Mutations in an antibody Fv against a bacterial carrier domain-containing protein

The starting design was an antibody Fv modelled against an acidic, largely helical face of a bacterial carrier domain-containing protein. Its heavy chain (HC) made most of the contact, with the light chain (LC) at the edge. Every structure here, and every gain, loss or tie, was estimated by computation rather than measured.

Target sequence: MDLEKKMELLSELLELEISDFSPETNLDDLEEWDSLAAISYVVMMDEEFGIVANPDDIKKFKTIQDILDTMN

Starting design: VH: EVQLVESGGGLVQPGGSLRLSCAASGWTFAIRNMNWVRQAPGKGLEWVGQIQAKVLGGTTHYAESVKGRFTISRDDSKNSLYLQMNSLKTEDTAVYYCARSHHRRQNSIDYWGQGTTVTVSS VL: DIVMTQTPLSLSVTPGQPASISCKSSQSLLNSNGKNLLNWVLQKPGQSPQRLIYEASKRANGVPDRFSGSGSGTDFTLKISRVEAEDVGVYYCMQSLTYPTFGQGTKLEIK

Computed backbone of the complex, before any changes:
Amino acid sequence: MDLEKKMELLSELLELEISDFSPETNLDDLEEWDSLAAISYVVMMDEEFGIVANPDDIKKFKTIQDILDTMN
Amino acid sequence: EVQLVESGGGLVQPGGSLRLSCAASGWTFAIRNMNWVRQAPGKGLEWVGQIQAKVLGGTTHYAESVKGRFTISRDDSKNSLYLQMNSLKTEDTAVYYCARSHHRRQNSIDYWGQGTTVTVSS
Amino acid sequence: DIVMTQTPLSLSVTPGQPASISCKSSQSLLNSNGKNLLNWVLQKPGQSPQRLIYEASKRANGVPDRFSGSGSGTDFTLKISRVEAEDVGVYYCMQSLTYPTFGQGTKLEIK
Repeated sequence: MDLEKKMELLSELLELEISDFSPETNLDDLEEWDSLAAISYVVMMDEEFGIVANPDDIKKFKTIQDILDTMN
Repeated sequence: EVQLVESGGGLVQPGGSLRLSCAASGWTFAIRNMNWVRQAPGKGLEWVGQIQAKVLGGTTHYAESVKGRFTISRDDSKNSLYLQMNSLKTEDTAVYYCARSHHRRQNSIDYWGQGTTVTVSS
Repeated sequence: DIVMTQTPLSLSVTPGQPASISCKSSQSLLNSNGKNLLNWVLQKPGQSPQRLIYEASKRANGVPDRFSGSGSGTDFTLKISRVEAEDVGVYYCMQSLTYPTFGQGTKLEIK
């Protein structure tokens, strides 16, 4: 899956327009990245990638790029 | 691209029942709230009800005009939204739209289906 | 329920001229985060509704910049700076602070 499609999935997850964030965006600066977004991330990873997300990895996320790196 | 396709509309007599379906694609269906909105012939838009994503509580909510008669459900494994309509009345005659909520903390709608027509007539 | 009142209910515009539609709500649409939860929806002839504006002033993706929304609290306006033939249809305001309620619609025609 290319970067453009991954960014589209994240815009849907975060309920933001693509122009509202970038791979470099710090998650601490996004109020949209909350506990509900993290739970929704787990569902997205299962549905789109067939991956059971690791809770310890989610805790370590600092930027959008960190999330993108898991979407394989 | 986001797509919503309704089906199951038709002609039904007052007091009858009908089940509408909406096939969704283009996003992770399970994470968004979904709505039904209707439009009577020559009239404006009327919200019918909403079902929340399971992660947000999974609850259903209805307009007073349909409460107790209509039931919204979803099957996230089939990317499908449903509207079960019972005890139909002539005033339920409308085009029914499947509609996706934009934001989990607000009830805005960002995408609409093409609609399916329900006619309730003797 | 929050009552939404649109004016005018019908509007006939010469191509290239501006258009303005007013929407008033029976109570403030400002949420606890400072967002005005007012939306504009267009239904073109024979088509399903489509989102134009959300949060009072934000254009949906793909919506031309000749469409602009403004207002706060209970008073909101949709403006089209230069009306084009493809802009014909019915414009609805919709509040999303609670479960949605719609204005009556404003039919825009080209004269």

Numbering runs sequentially along each chain, and residues without an HC or LC label belong to the target. In CDR-H1, HC W27 lay against E12, HC T28 met M44, E47 and E48, and HC I31 covered L13, S40 and V43. In CDR-H2, HC V55 and HC L56 rested on I39 and L36. Salt bridges joined HC R32 and HC R100 to E12, HC R104 to E15 and D34, HC R105 to D34, and LC R51 to E17. HC H103 leaned on E15, while HC D110 sat near the like charge of E12.

HC T28→N replaced a threonine that touched M44 and E47 and hydrogen-bonded to E48. The predicted effect on binding was strongly detrimental, and the starting design remained the current lead. The mutant could not be placed reliably. Asparagine can also hydrogen-bond, so the loss may reflect threonine's compact, branched shape against the helix.

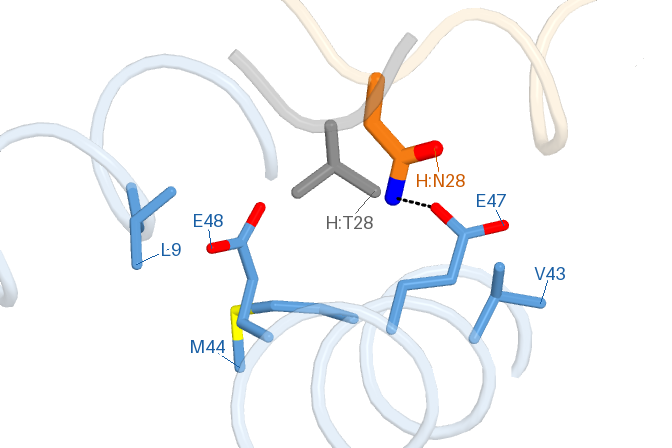
HC T28→N is shown near M44, E47 and E48, with the old side chain gray, the new one orange and target residues blue. Throughout, dashed lines are the polar contacts of just the one model drawn; the text follows the consensus of the predictions, so the two can differ.

HC R100→Y exchanged the CDR-H3 arginine paired with E12 for an aromatic residue. This variant was expected to bind the target less well. No dependable pose emerged, but the rigid ring may have been hard to accommodate where a flexible chain had been.

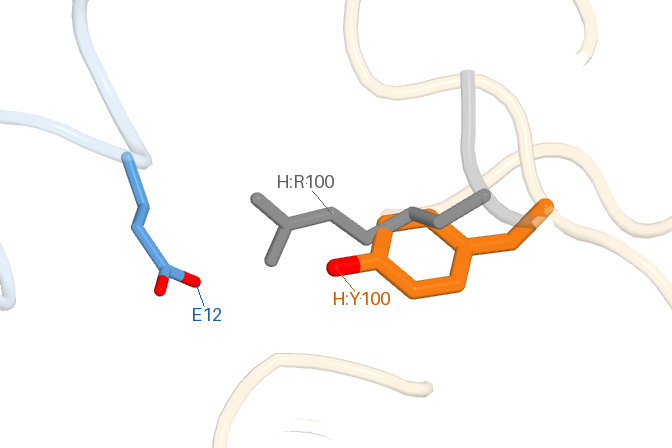
HC R100→Y is shown beside E12.

HC R100→N put a small amide in place of the same partner of E12. The modelled interaction with the target was preserved, and the mutation was not kept. Asparagine made no lasting contact, HC W27 left E12 and HC R105 left D34, but HC H102 and the HC H103 backbone gained hydrogen bonds to E15. The salt bridge thus appeared dispensable when the loop could compensate.

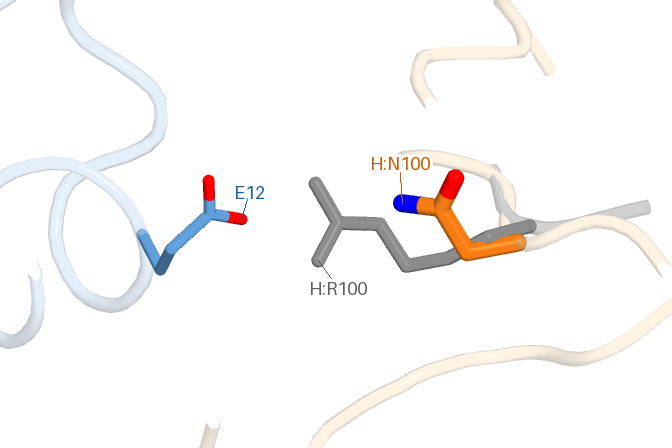
HC R100→N is shown beside E12.

HC W27→N removed the large CDR-H1 ring lying against E12. The binder bearing it was predicted to underperform the current lead. Its placement was uncertain, though a short amide probably could not supply the broad surface with which tryptophan covered the target or supported its own loop.

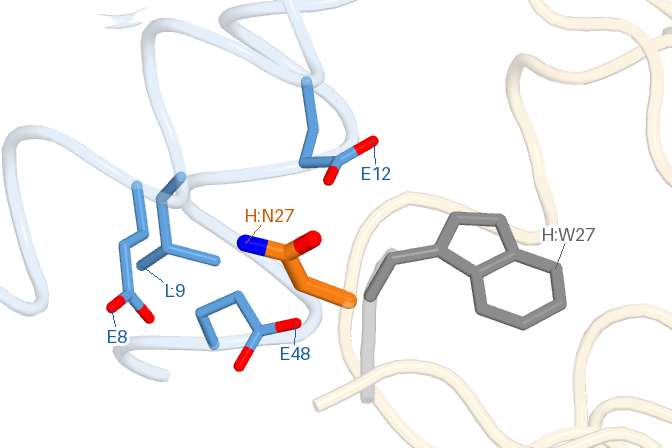
HC W27→N is laid onto the earlier pose near E8, L9, E12 and E48.

LC R59→L changed a CDR-L2 residue with no consistent target contact. The computed grip on the target neither tightened nor loosened, and the mutation was left out. Leucine made no contact either, suggesting that this position was too remote for its charge to matter.

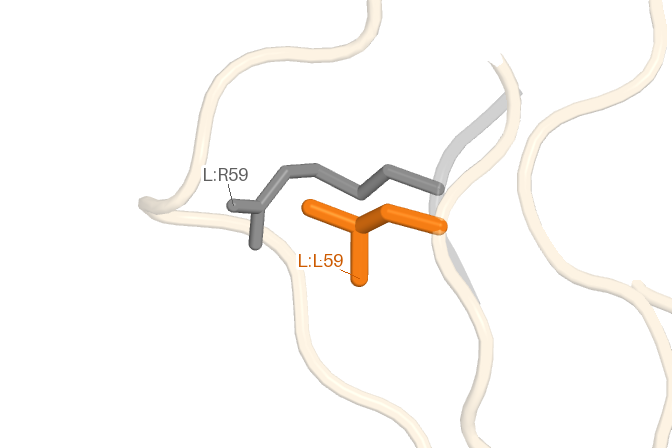
LC R59→L is shown with no target residue near enough to draw.

HC I31→S/R100→K shrank the residue covering L13, S40 and V43 and swapped the arginine at E12 for lysine. The pair seemed to diminish predicted affinity greatly, and no convincing complex formed. Lysine kept the charge, so lost hydrophobic coverage was the likelier cause, although neither mutation was tested alone.

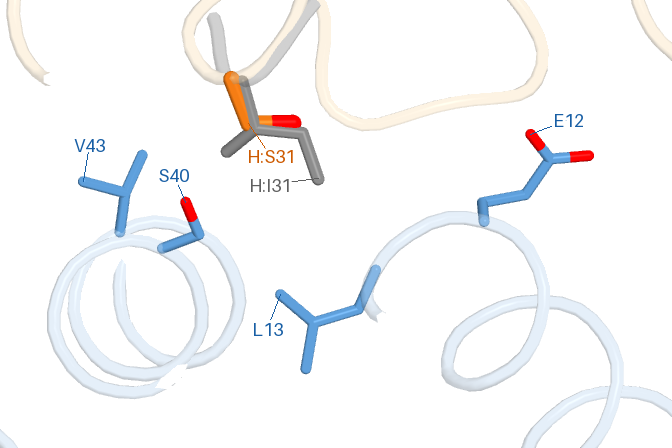
HC I31→S is laid onto the earlier pose near L13, S40 and V43.

HC L56→R introduced a charge where CDR-H2 rested on L36. Its effect on computed binding was detrimental. The pose was unresolved, but a charged guanidinium group would plausibly be a poor neighbour for the target's leucine.

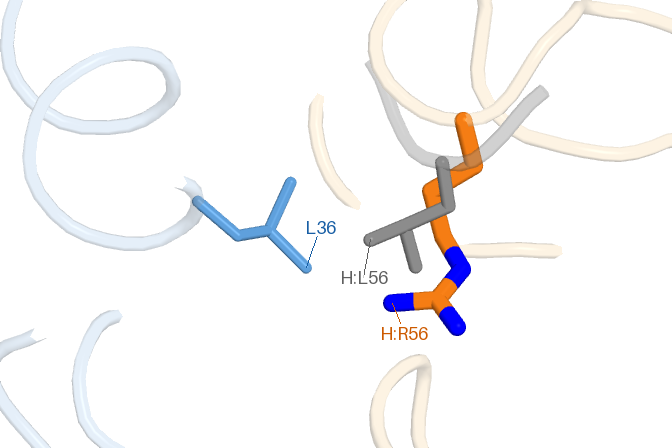
HC L56→R is shown beside L36.

LC Y54→H altered a framework tyrosine that only grazed E17. The variant was predicted to bind about equally well and was not carried forward. Histidine held no steady contact, so the original touch probably contributed little.

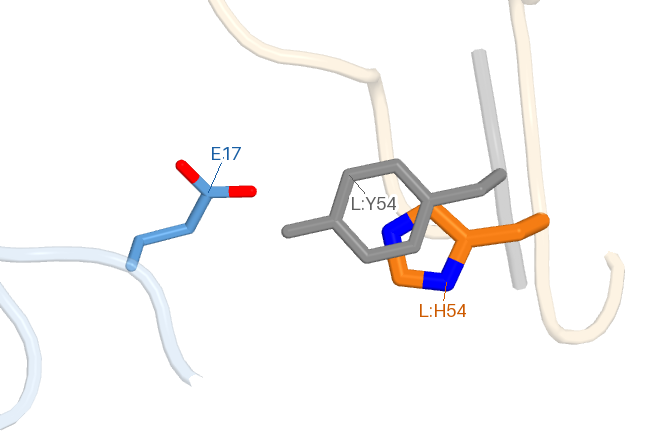
LC Y54→H is shown beside E17.

HC L56→F offered L36 an aromatic neighbour in place of leucine. The modelled interaction was preserved, and the current lead stayed unchanged. Phenylalanine still lay against L36, and HC V55 additionally reached V43. Set beside the arginine result, this suggested that nonpolar character mattered more here than exact shape.

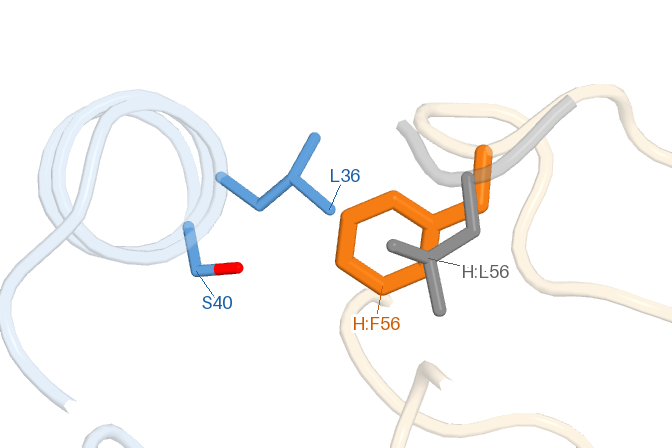
HC L56→F is shown with L36 and S40.

HC T28→R placed a long, basic side chain where threonine met M44, E47 and E48. This binder fell far short of the current lead in the predictions and had no trustworthy pose. The nearby glutamates might have welcomed the charge, so, as with asparagine, a poor fit in a snug site seemed likely.

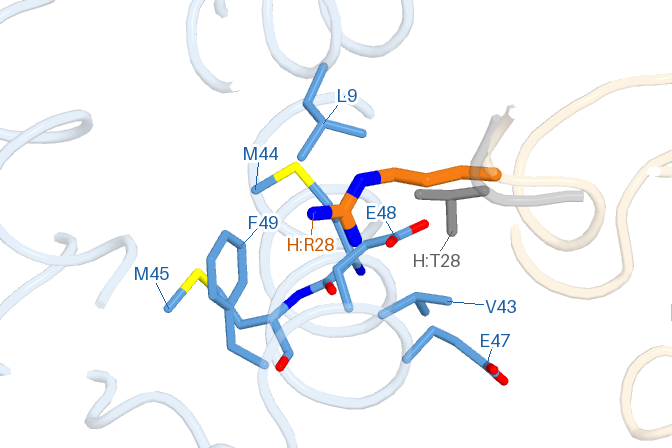
HC T28→R is laid onto the earlier pose near M44, E47 and E48.

HC I31→H substituted a polar ring for the isoleucine over L13, S40 and V43. The predicted grip loosened sharply. No reliable contacts could be read, but the result fitted the idea that this mostly hydrophobic patch prefers an aliphatic partner, as the serine-containing mutant had suggested.

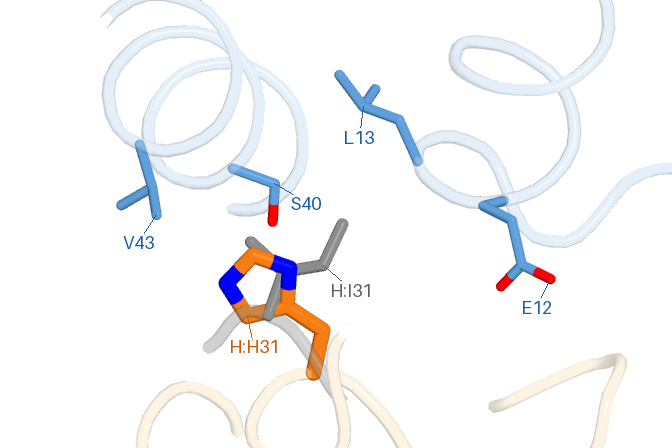
HC I31→H is shown with L13, S40 and V43.

HC R100→E/R105→G removed the arginines paired with E12 and D34. Together they appeared to diminish computed affinity severely, leaving no settled pose. Glutamate may have repelled E12, and glycine may have made CDR-H3 too mobile, but their shares could not be separated.

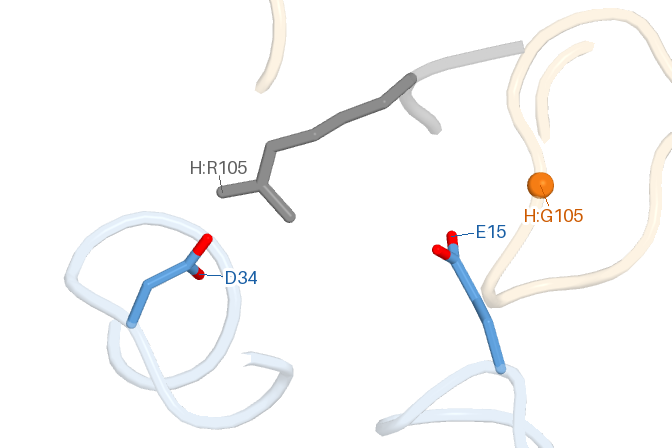
HC R105→G is laid onto the earlier pose near E15 and D34.

HC H103→L replaced the CDR-H3 histidine leaning on E15. The predicted effect on binding was strongly favorable, and this mutant became the current lead. Leucine stayed against E15, added a backbone hydrogen bond to it and reached L36, which HC L56 and HC R104 released. HC R104 also shifted its packing from E15 to E32, HC H102 hydrogen-bonded to E15, and HC V55 met V43. A flexible chain with an aliphatic stem probably fitted between E15 and L36 better than the ring, letting the loop settle.

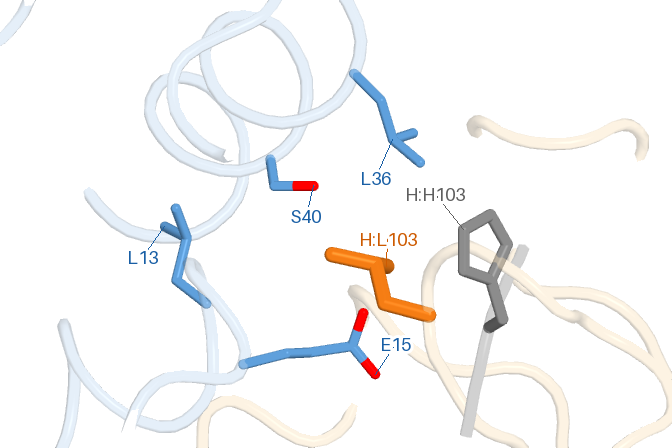
HC H103→L is shown with L13, E15, L36 and S40, with the old binder laid onto the new pose.

HC L103→N put a short amide in place of the leucine now touching E15 and L36. The variant was expected to bind far worse than the current lead, so leucine stayed. Asparagine retained the E15 contacts but lost L36, which returned to HC L56. Among other shifts, HC R32 lost a salt bridge to E15 and HC V55 left V43. The backbone hydrogen bond was apparently not enough, and a polar group so near the main chain may have suited the site poorly.

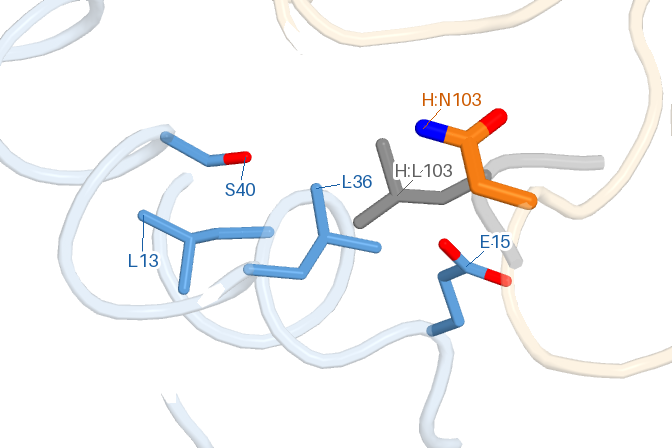
HC L103→N is shown with L13, E15, L36 and S40.

HC H102→M changed a histidine that lay against E15 and hydrogen-bonded to it. The modelled interaction was strengthened, and the mutation joined HC L103 in the current lead. Methionine only brushed E15 and nothing was gained elsewhere, so the contacts did not explain the improvement.

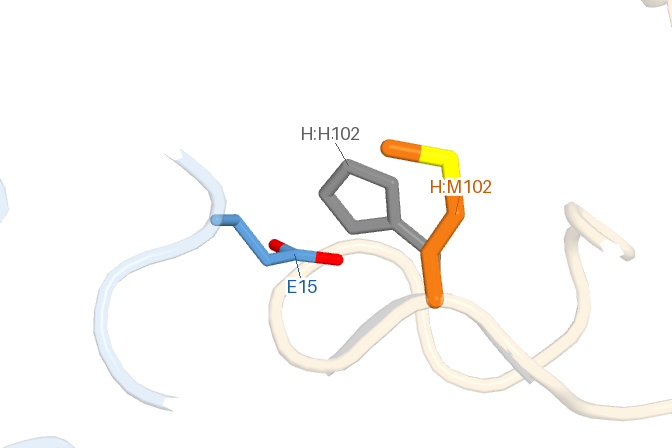
HC H102→M is shown beside E15.

HC L103→Q/LC N61→S altered both the leucine at E15 and L36 and a CDR-L2 asparagine that touched and hydrogen-bonded to E17. This binder was predicted to perform like the current lead, and neither mutation was kept. Serine preserved the E17 contacts. Glutamine held only the backbone bond to E15, while HC R104 moved against E15 and L36 and gave up its E15 salt bridge. Glutamine's longer stem may have been easier to accommodate than asparagine, with the neighbouring arginine covering L36 instead.

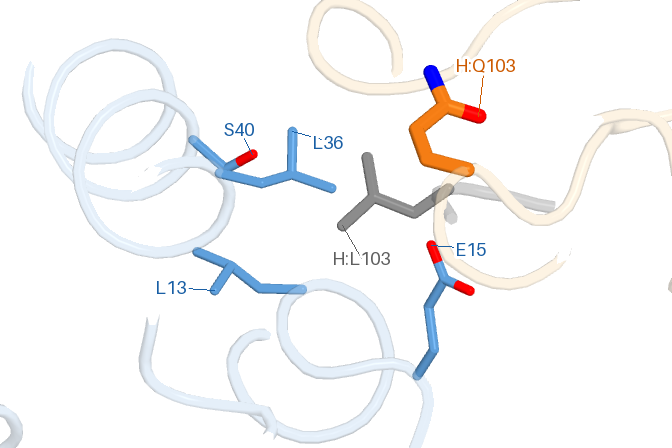
HC L103→Q is shown with L13, E15, L36 and S40.

LC N61→S alone shortened the residue bonded to and resting on E17. The computed grip neither tightened nor loosened, and asparagine was retained. Serine kept the hydrogen bond without the packing, suggesting that either small polar residue would serve and that it had not masked a large effect of glutamine.

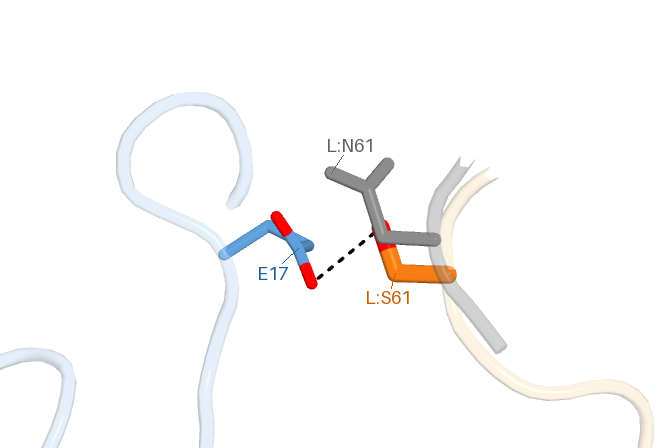
LC N61→S is shown beside E17.

HC R32→K/R105→D changed an arginine that bound the E12 backbone and paired with E12 and E15, along with another that no longer held a steady target contact. The pair seemed to enhance predicted affinity and was carried into the current lead. Lysine reproduced the arginine's contacts, and aspartate stayed unengaged. HC R104 gained a hydrogen bond to the L13 backbone and lost its E15 salt bridge, while HC L103 no longer lay against E15. A small adjustment of CDR-H3 may have helped, but neither mutation could be credited alone.

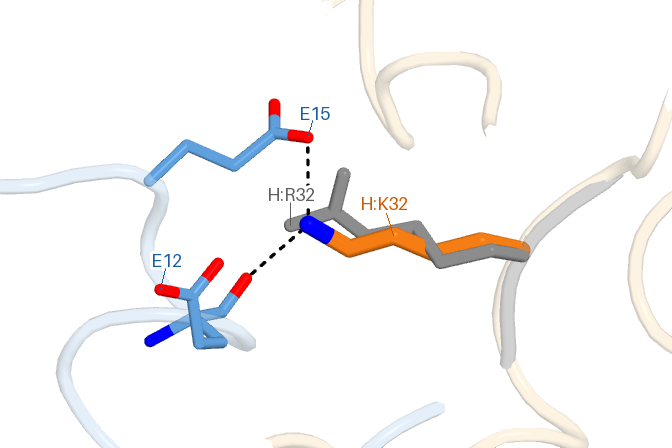
HC R32→K is shown with E12 and E15.

The best design overall carried HC R32→K/H102→M/H103→L/R105→D with an unchanged LC. It was predicted to bind far better than the starting design, and its interface was modelled with confidence.

Final design: VH: EVQLVESGGGLVQPGGSLRLSCAASGWTFAIKNMNWVRQAPGKGLEWVGQIQAKVLGGTTHYAESVKGRFTISRDDSKNSLYLQMNSLKTEDTAVYYCARSMLRDQNSIDYWGQGTTVTVSS VL: DIVMTQTPLSLSVTPGQPASISCKSSQSLLNSNGKNLLNWVLQKPGQSPQRLIYEASKRANGVPDRFSGSGSGTDFTLKISRVEAEDVGVYYCMQSLTYPTFGQGTKLEIK

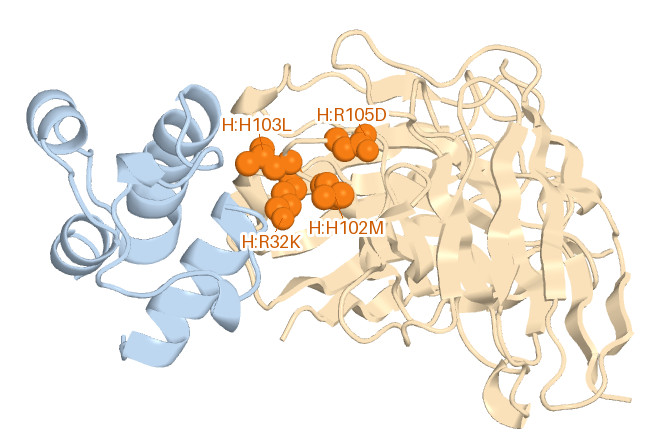
The final complex is shown with the target pale blue, the binder pale orange and the side chains that differ from the start as orange spheres.

Taken together, the predictions favored an interface carried by CDR-H1 and CDR-H3. In CDR-H1 they favored a broad aromatic at HC 27 against E12, a compact threonine at HC 28 against M44 and E48, and an aliphatic residue at HC 31 over L13, S40 and V43. Every lead also kept a basic residue at HC 32 facing E12. In CDR-H3 they favored methionine at HC 102 and leucine at HC 103, with its backbone bonded to E15 and its side chain on L36, although glutamine was tolerated there in the later lead. HC R104, paired with D34, was never varied. HC 56 accepted leucine or phenylalanine, and the LC positions tested made little difference.

The predictions argued against asparagine at HC 27, 28 or 103, histidine at HC 31 or 103, and tyrosine at HC 100. Serine at HC 31, glutamate at HC 100 and glycine at HC 105 were suspect, but only on the evidence of paired mutations. Despite the target's acidity, new arginines at HC 28 and HC 56 weakened predicted binding, so local fit appeared to count for more than added positive charge.